Q: The target is a lipocalin-like domain-containing protein from Mycobacterium.

Target sequence: MAESLRDKLVGAWELVSYVERDSADGPVRYPHGKDAQGLIMYTSDGYMSAQIQSSGRPDYDRPVASGGTPEQAAAAALGYLAYSGRYFVDEASGDIRHEAKLSLVPNYLGQFHLRHSDLDGDRLTLSSELTLPDGRTVYSSLLWARGSGAGPQVA

Starting minibinder: MERYTEEEREKFRRAAELVRNNPGTFQSMLFLLREELGPELSVKVIYAFVRDGVADESDDLRPRMAEILEEFAARAEAR

Modelled complex:
Amino acid sequence: MAESLRDKLVGAWELVSYVERDSADGPVRYPHGKDAQGLIMYTSDGYMSAQIQSSGRPDYDRPVASGGTPEQAAAAALGYLAYSGRYFVDEASGDIRHEAKLSLVPNYLGQFHLRHSDLDGDRLTLSSELTLPDGRTVYSSLLWARGSGAGPQVA
Amino acid sequence: MERYTEEEREKFRRAAELVRNNPGTFQSMLFLLREELGPELSVKVIYAFVRDGVADESDDLRPRMAEILEEFAARAEAR
Repeated sequence: MAESLRDKLVGAWELVSYVERDSADGPVRYPHGKDAQGLIMYTSDGYMSAQIQSSGRPDYDRPVASGGTPEQAAAAALGYLAYSGRYFVDEASGDIRHEAKLSLVPNYLGQFHLRHSDLDGDRLTLSSELTLPDGRTVYSSLLWARGSGAGPQVA
Repeated sequence: MERYTEEEREKFRRAAELVRNNPGTFQSMLFLLREELGPELSVKVIYAFVRDGVADESDDLRPRMAEILEEFAARAEAR
């Protein structure tokens, strides 16, 4: 018997690509750039954490948290997705719900974000749909690779 | 009000055309703009979008973004 999807998710996953399309055969767009970076983690006790950063976010003028101009701070926040909370897996459909218990975008707090999943070995595709005000549907697809990192070495 | 060189102003004009011709979410358009404008110019434009309230819930998203970019393109340096 194969391990459950929930059990297979446990661990860390590194972003390979994040694309957006209007149709399956249409051109792709890159909401966070072709070289977007991200990390999503699932724990065995039911928590997840996701962070995605846009490629090419400019540095702040000074290398401290308060060191950016208002323009730099706005760009940094808009180029970042971060939320954490619980996660729930529907084993029949493969759908995963992510809770935004903590979120960079404050308005997401308390929401559950539905993700369709396709797990193939060490590759995980998470996808979703957004209906725009004009009625068009935009499809996002994020490809993740299972993390291979070792912890820090201690001398 | 910050003023721009002709090279920079041409970048704003191209960015306005890109926005008009490329549908998508607000987020995906921001990435196109960063490619066209580079990091220093893009942060100024992004901040202008934030201050103006540009967002995905508006049917006029692309026209308003393009209008703001054209306003930046109009800010020529003194001769």

A: All structures and binding outcomes here are computed, not measured.

Q: Trial 1 makes the binder edits T25V, V43D and Y47L. Thr25 hydrogen-bonds to target Glu20, Val43 rests on target Pro58, Glu71 and Ala75, and Tyr47 lies against target Pro70 and Glu71. Which way does predicted binding move?

A: Downward, with no reliable pose. Valine lacks threonine's hydroxyl, aspartate brings negative charge near Glu71, and leucine lacks tyrosine's ring. Any of these could matter.

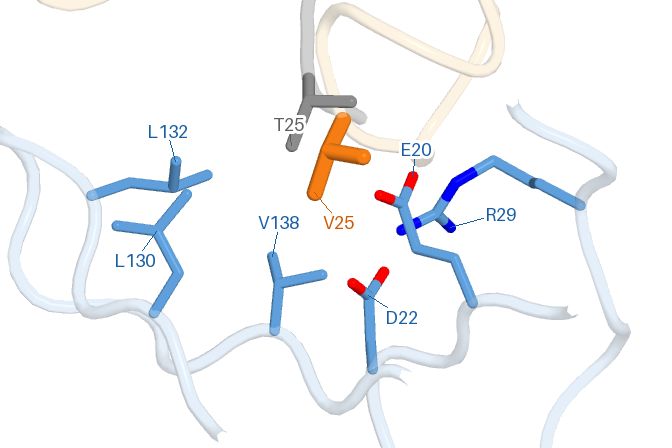
T25V on the parent's pose near target Glu20 and Arg29, with the old side chain gray, the new orange and target residues blue. Dashes in these pictures mark polar contacts in a single prediction; the text goes by what most predictions agree on, which may be fewer bonds.

Q: Trial 2 is R34D. Arg34 only grazes target Ser54, Ser55, Arg57 and Gly79. Should I expect binding to stay intact or change?

A: Expect it to change for the worse, and the placement becomes uncertain. A short acid probably cannot replace arginine's reach and hydrogen-bond donors beside this target loop.

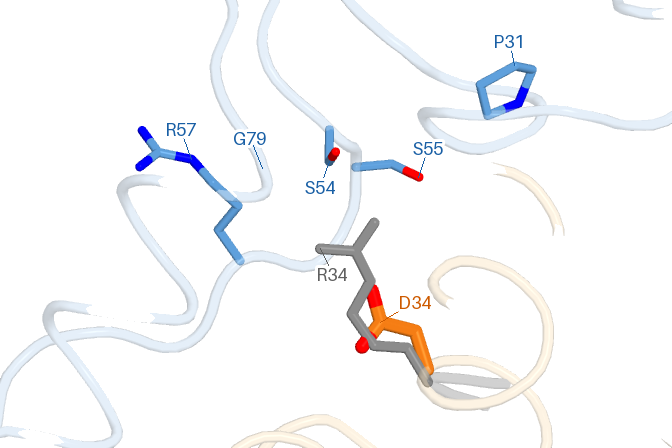
R34D on the parent's pose, with target Ser54, Ser55 and Arg57.

Q: Trial 3 combines T25L, Q27M and V43K. Thr25 and Val43 sit as before, while Gln27 lies against target Pro31 and His32 and hydrogen-bonds to the backbone of target Pro31 and Leu78. Is the target predicted to be bound less tightly?

A: Yes, and no dependable pose emerges. Leucine and methionine give up hydrogen-bonding groups, and lysine may crowd position 43, but their effects cannot be separated.

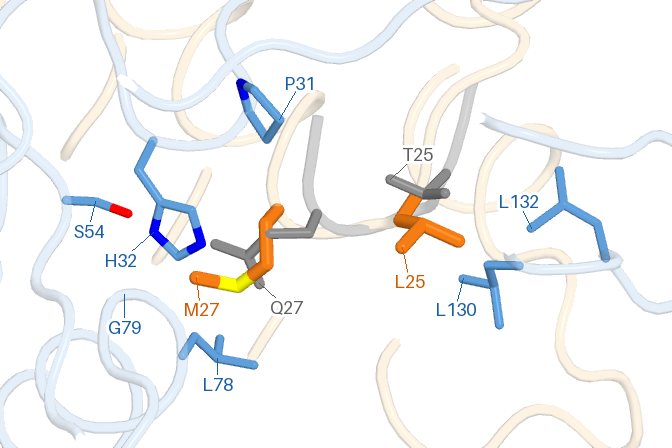
Q27M and T25L, with target Pro31, His32, Leu78 and Leu132.

Q: Trial 4 is F31N. Phe31, in the binder's second helix, leans on target Tyr30 and Gly33. What direction does predicted binding take?

A: Upward, so this becomes the parent sequence. Asn31 hydrogen-bonds to the backbone of Tyr30 and Gly33 and nestles against Tyr30 and Pro31 in the same target loop. Exposed backbone likely suits a small amide better than a ring that cannot make those bonds.

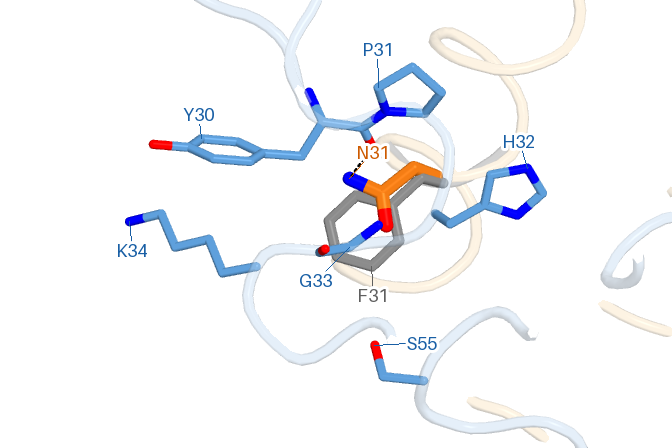
F31N, with target Tyr30, Pro31 and Gly33.

Q: Trial 5 brings Q27L, L30F and D59E. Gln27 has its bonds to the target backbone, Leu30 rests on target Leu78, and Asp59 brushes target Pro133. Does predicted binding hold or change?

A: It changes greatly for the worse, leaving the pose unresolved. Losing glutamine's amide or squeezing a ring against Leu78 could be responsible, though neither is tested alone.

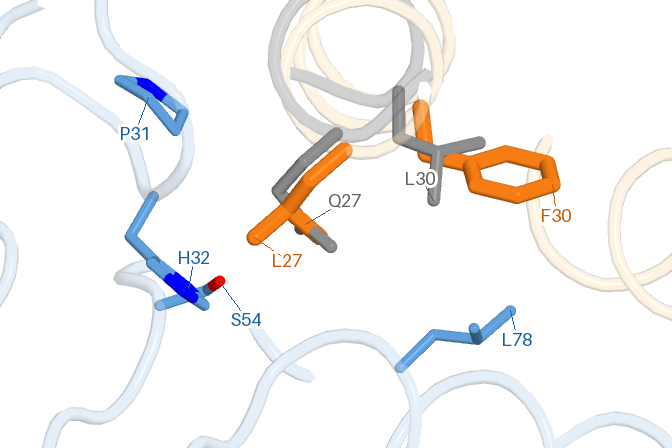
Q27L and L30F, with target Pro31, His32 and Leu78.

Q: Trial 6 is G24I, R34T and V43N. Gly24 skims target Glu20, Arg29, Leu132 and Arg136. Arg34 lightly touches the target around Ser54 and Leu78, and Val43 still meets target Pro58, Glu71 and Ala75. Does the modelled grip loosen?

A: Yes, and the binder has no clear placement. Isoleucine may strain a loop that relies on glycine, threonine lacks arginine's reach, and asparagine is polar for a spot between proline and alanine. The cause remains open.

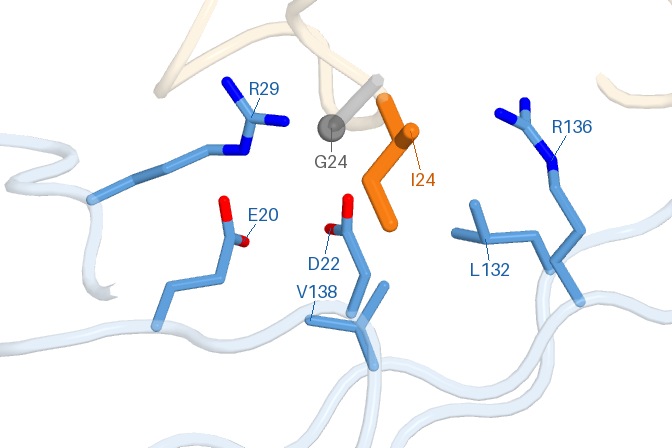
G24I, with target Glu20, Arg29, Leu132 and Arg136.

Q: Trial 7 is V43A, in the binder's third helix, where valine touches target Pro58, Glu71 and Ala75. Which way does predicted binding go?

A: Upward, and this is the new parent sequence. Ala43 keeps only the Glu71 contact, while binder Arg34 now settles against target Gly56. A smaller side chain that favors helices may let the binder seat better.

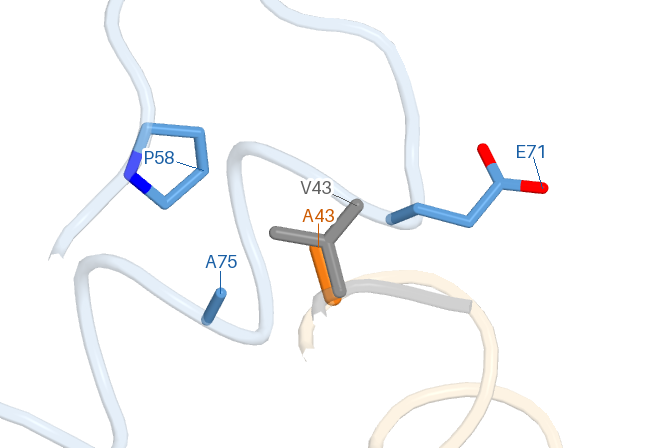
V43A, with target Pro58, Glu71 and Ala75.

Q: Trial 8 combines N31V, A43K and Y47V. Asn31 bonds to the backbone of target Tyr30 and Gly33, Ala43 touches target Glu71, and Tyr47 covers target Pro70 and Glu71. Should I expect binding to be preserved or altered?

A: Expect it to be much worse, without a trustworthy pose. Valine cannot make asparagine's side-chain bonds, position 43 grows, and the ring at 47 disappears. All three may contribute.

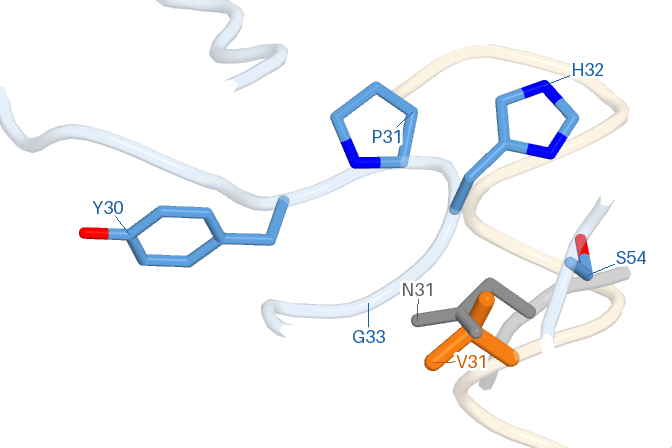
N31V, with target Tyr30, Pro31 and Gly33.

Q: Trial 9 is L30A, E35Q and A43R. Leu30 now just grazes target Leu78, Glu35 has no lasting target contact, and Ala43 touches target Glu71. Is binding predicted to be less tight?

A: Yes, much less, and the pose is uncertain. Arginine could in principle pair with Glu71 but may be too bulky here. Trimming Leu30 might also cost packing.

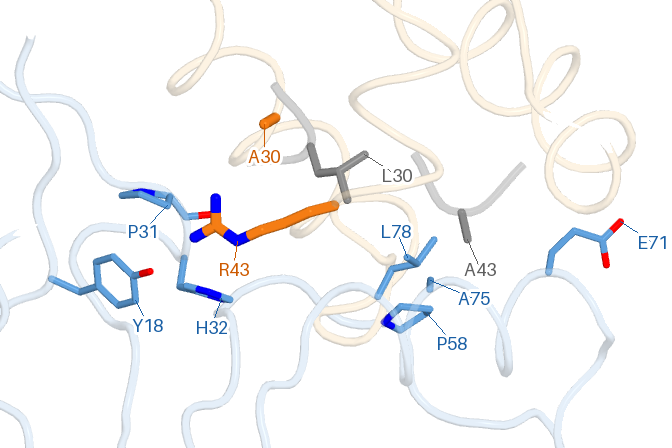
A43R and L30A on the parent's pose, with target Pro58, Glu71 and Leu78.

Q: Trial 10 is Y47R, replacing the tyrosine that lies across target Pro70 and Glu71. In which direction does predicted binding shift?

A: Sharply downward. Arg47 touches Glu71 and forms a salt bridge with it, but loses Pro70. An exposed ion pair probably cannot replace a flat, rigid ring against this target helix.

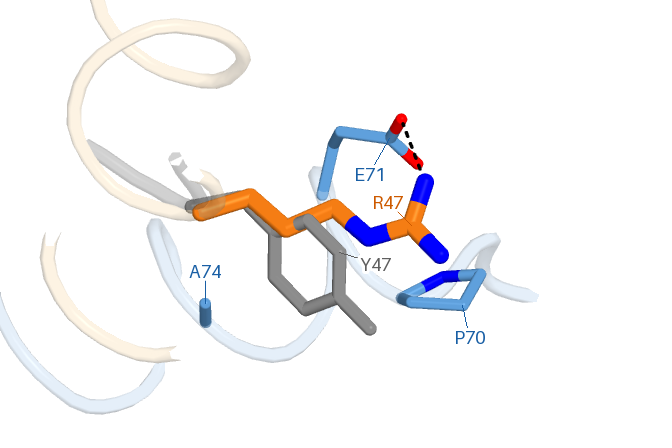
Y47R, with target Pro70, Glu71 and Ala74.

Q: Trial 11 is D56S, at a binder loop residue with no persistent target contact. Should I expect binding to stay intact?

A: Yes, predicted binding is about the same, and the parent sequence stays. Ser56 makes no steady contact either, which likely explains the tolerance.

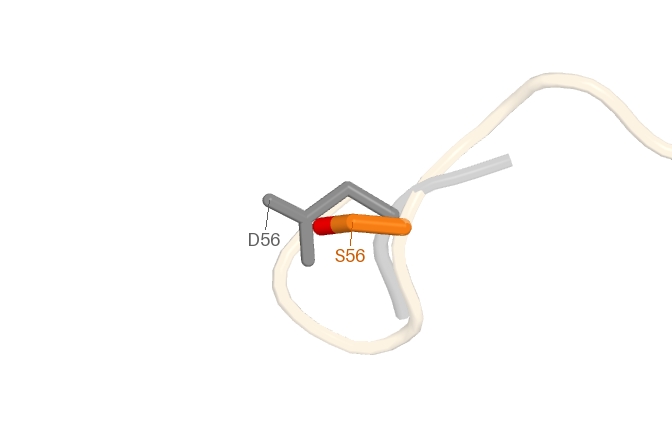
D56S, with no target residue near enough to draw.

Q: Trial 12 makes S28K, P39D and A43E. Ser28 hydrogen-bonds to target Glu20 and touches target Arg29, Pro39 rests on target Pro58, and Ala43 meets target Glu71. Is the target predicted to be held less tightly?

A: Yes, far less, with no settled pose. Lysine near Arg29 and glutamate near Glu71 could each meet repulsion, while aspartate removes a nonpolar partner for Pro58.

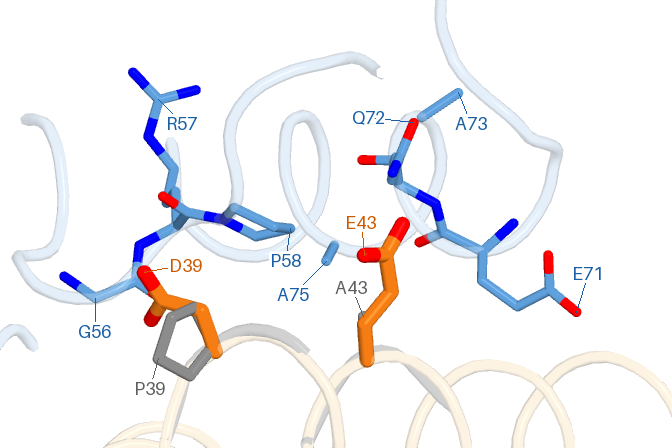
A43E and P39D on the parent's pose, with target Pro58, Glu71 and Ala75.

Q: Trial 13 is Y4F, I46A and A55G. Ile46 brushes target Leu78, while Tyr4 and Ala55 have no steady target contact. Where does predicted binding head?

A: Upward, and all three edits enter the parent sequence. Their own contacts are unchanged and do not explain the gain. Elsewhere, binder Leu30 rests on target Leu78, and binder Lys44 takes over from Ala43 against target Glu71. Binder Arg62 moves away from the like-charged target Arg136, although binder Glu2 approaches Glu71. The binder may be reseating, but no single edit can be credited.

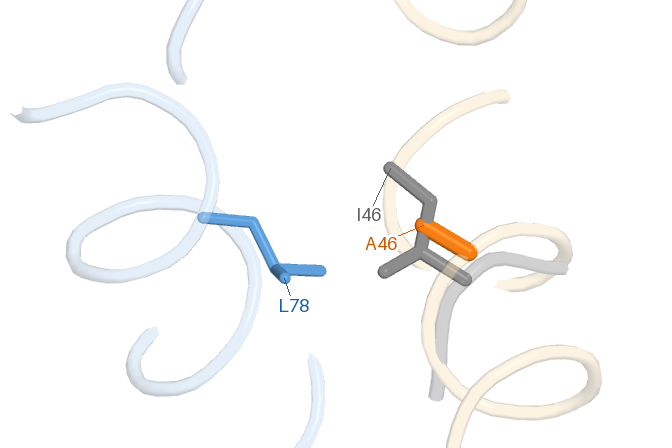
I46A, with target Leu78.

Q: Trial 14 combines E57N, L61M and I68V. Glu57 skims target Pro133, while Leu61 and Ile68, in the binder's fourth helix, make no regular target contact. Does predicted binding hold or change?

A: It changes for the better, and all three join the parent sequence. Asn57 lies against target Leu132, while the other two stay off the interface. Binder Val50 slips from target Leu78, and binder Asp59 nears the like-charged target Asp134. Removing an acid near that loop may help, though the edit is not isolated.

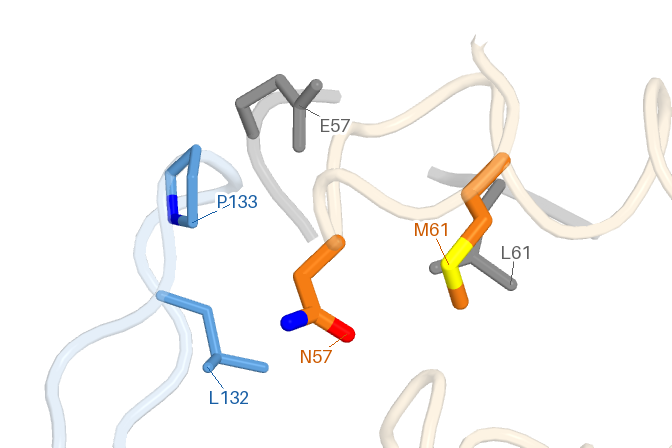
E57N and L61M, with the earlier binder laid onto the variant's pose beside target Leu132 and Pro133.

Q: Trial 15 is V45A, F49Y and D56S. Val45 and Phe49 have no steady target contact, and Asp56 now grazes target Pro133. Is modelled binding looser?

A: Yes, far looser, and no convincing pose appears. The contacts do not explain it. D56S was harmless in an earlier parent, so the other edits may disturb the binder's own packing, but that is uncertain.

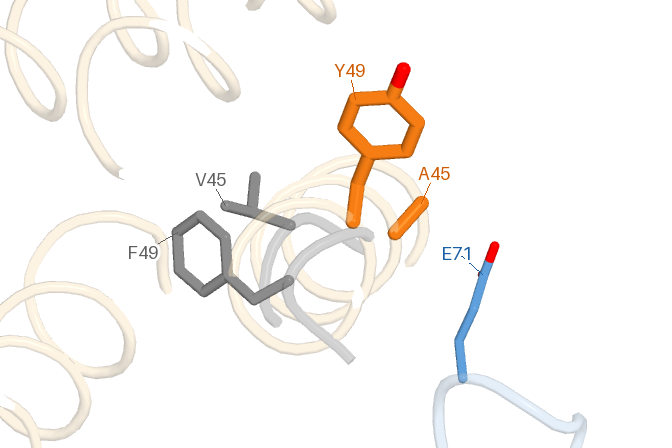
F49Y and V45A on the parent's pose, with target Glu71.

Q: Trial 16 is Q27K. Gln27 lies against target Pro31 and His32 and hydrogen-bonds to the backbone of target Leu78. Which way does predicted binding move?

A: Steeply downward. Lys27 keeps the packing but loses the hydrogen bond. Binder Arg34, Ala43 and Asn57 also lose their contacts with target Gly56, Pro58 and Leu132, respectively. The neutral amide seems to anchor the wider interface, which also fits the losses in variants carrying methionine or leucine here.

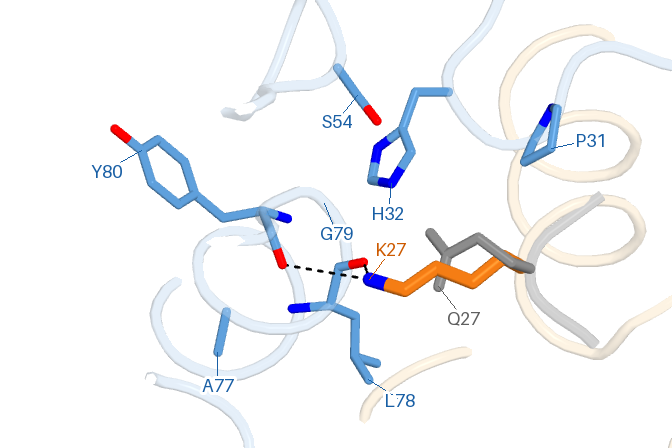
Q27K, with target Pro31, His32 and Leu78.

Q: Trial 17 brings G24W, V50Y and D59N. Gly24 skims target Glu20, Arg29 and Arg136, Val50 brushes target Leu78, and Asp59 sits against target Asp134. Should I expect binding to stay as it is or change?

A: Expect a large change for the worse. Trp24 only grazes target Leu132 and Arg136, Tyr50 finds no lasting contact, and Asn59 just brushes target Pro133. Binder Thr25 loses its backbone bond to Glu20, and binder Ala43 leaves target Pro58. The added bulk may distort the fit, outweighing any relief of charge repulsion.

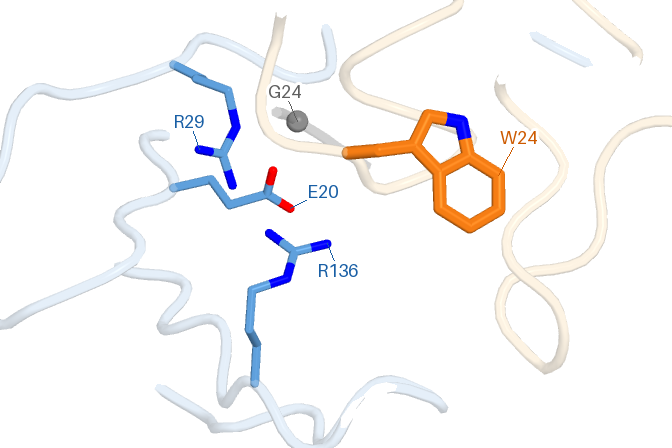
G24W, with target Glu20, Arg29 and Arg136.

Q: Trial 18 repeats Y47R in the current parent sequence, where Tyr47 still covers target Pro70 and Glu71. Is the target predicted to be bound less tightly?

A: Yes, though the drop is smaller than before. Arg47 forms the Glu71 salt bridge and this time keeps Pro70. Binder Phe26 and Val50 gain contact with target Leu78, and binder Ala46 with target Ala75, while binder Ala43 loses target Pro58. Extra contacts evidently need not help, and the ring's shape probably fits better.

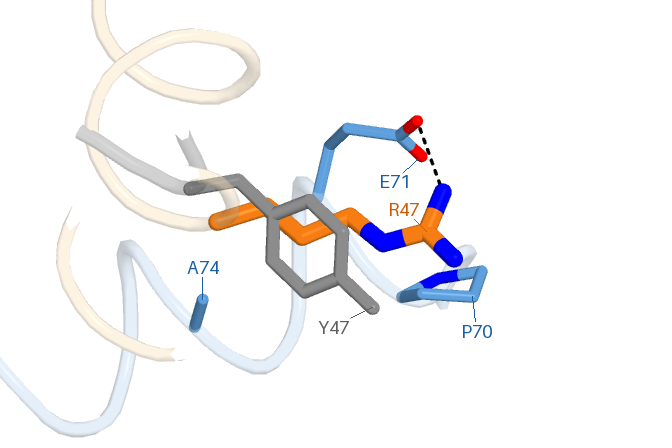
Y47R, with target Pro70, Glu71 and Ala74.

Q: Which design is best overall?

A: The one from trial 14, carrying Y4F, F31N, V43A, I46A, A55G, E57N, L61M and I68V. It is predicted to bind far better than the start, with a confidently modelled interface.

Final sequence: MERFTEEEREKFRRAAELVRNNPGTFQSMLNLLREELGPELSAKVAYAFVRDGVGDNSDDMRPRMAEVLEEFAARAEAR

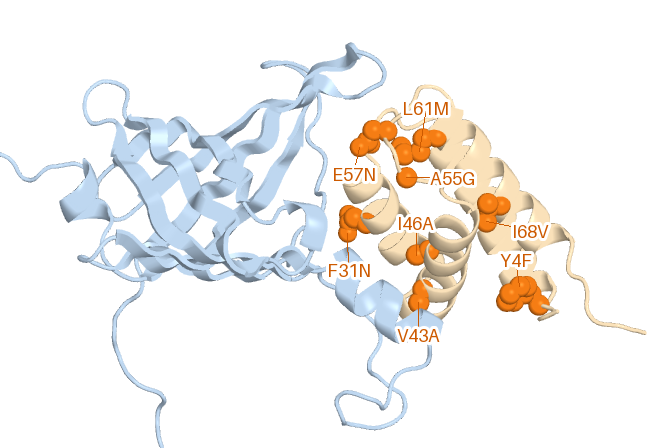
The final complex, with the target pale blue, the binder pale orange and side chains that differ from the start as orange spheres.

Q: What does this target want from a binder?

A: The predictions favor precise polar contacts with its loops. Neutral amides at binder positions 27 and 31 bond to the backbone of target Leu78, Tyr30 and Gly33. Binder Arg34 reaches target Ser54 and the backbone of Ser55. Hydroxyls on binder Thr25 and Ser28 engage target Glu20, although these two are only ever edited alongside others.

For packing, the predictions favor a small alanine at binder position 43, joining binder Pro39 against target Pro58, and an aromatic tyrosine at 47 over target Pro70 and Glu71. Binder Lys44 supplies the salt bridge to Glu71, while binder Leu30 and Asn57 cover target Leu78 and Leu132.

They disfavor lysine at binder position 27, aspartate at 34 and trading the ring at 47 for arginine. More tentatively, since the evidence comes from combined edits, they argue against bulk at 24, large or charged side chains at 43, and disturbing the binder's own packing at 45 and 49.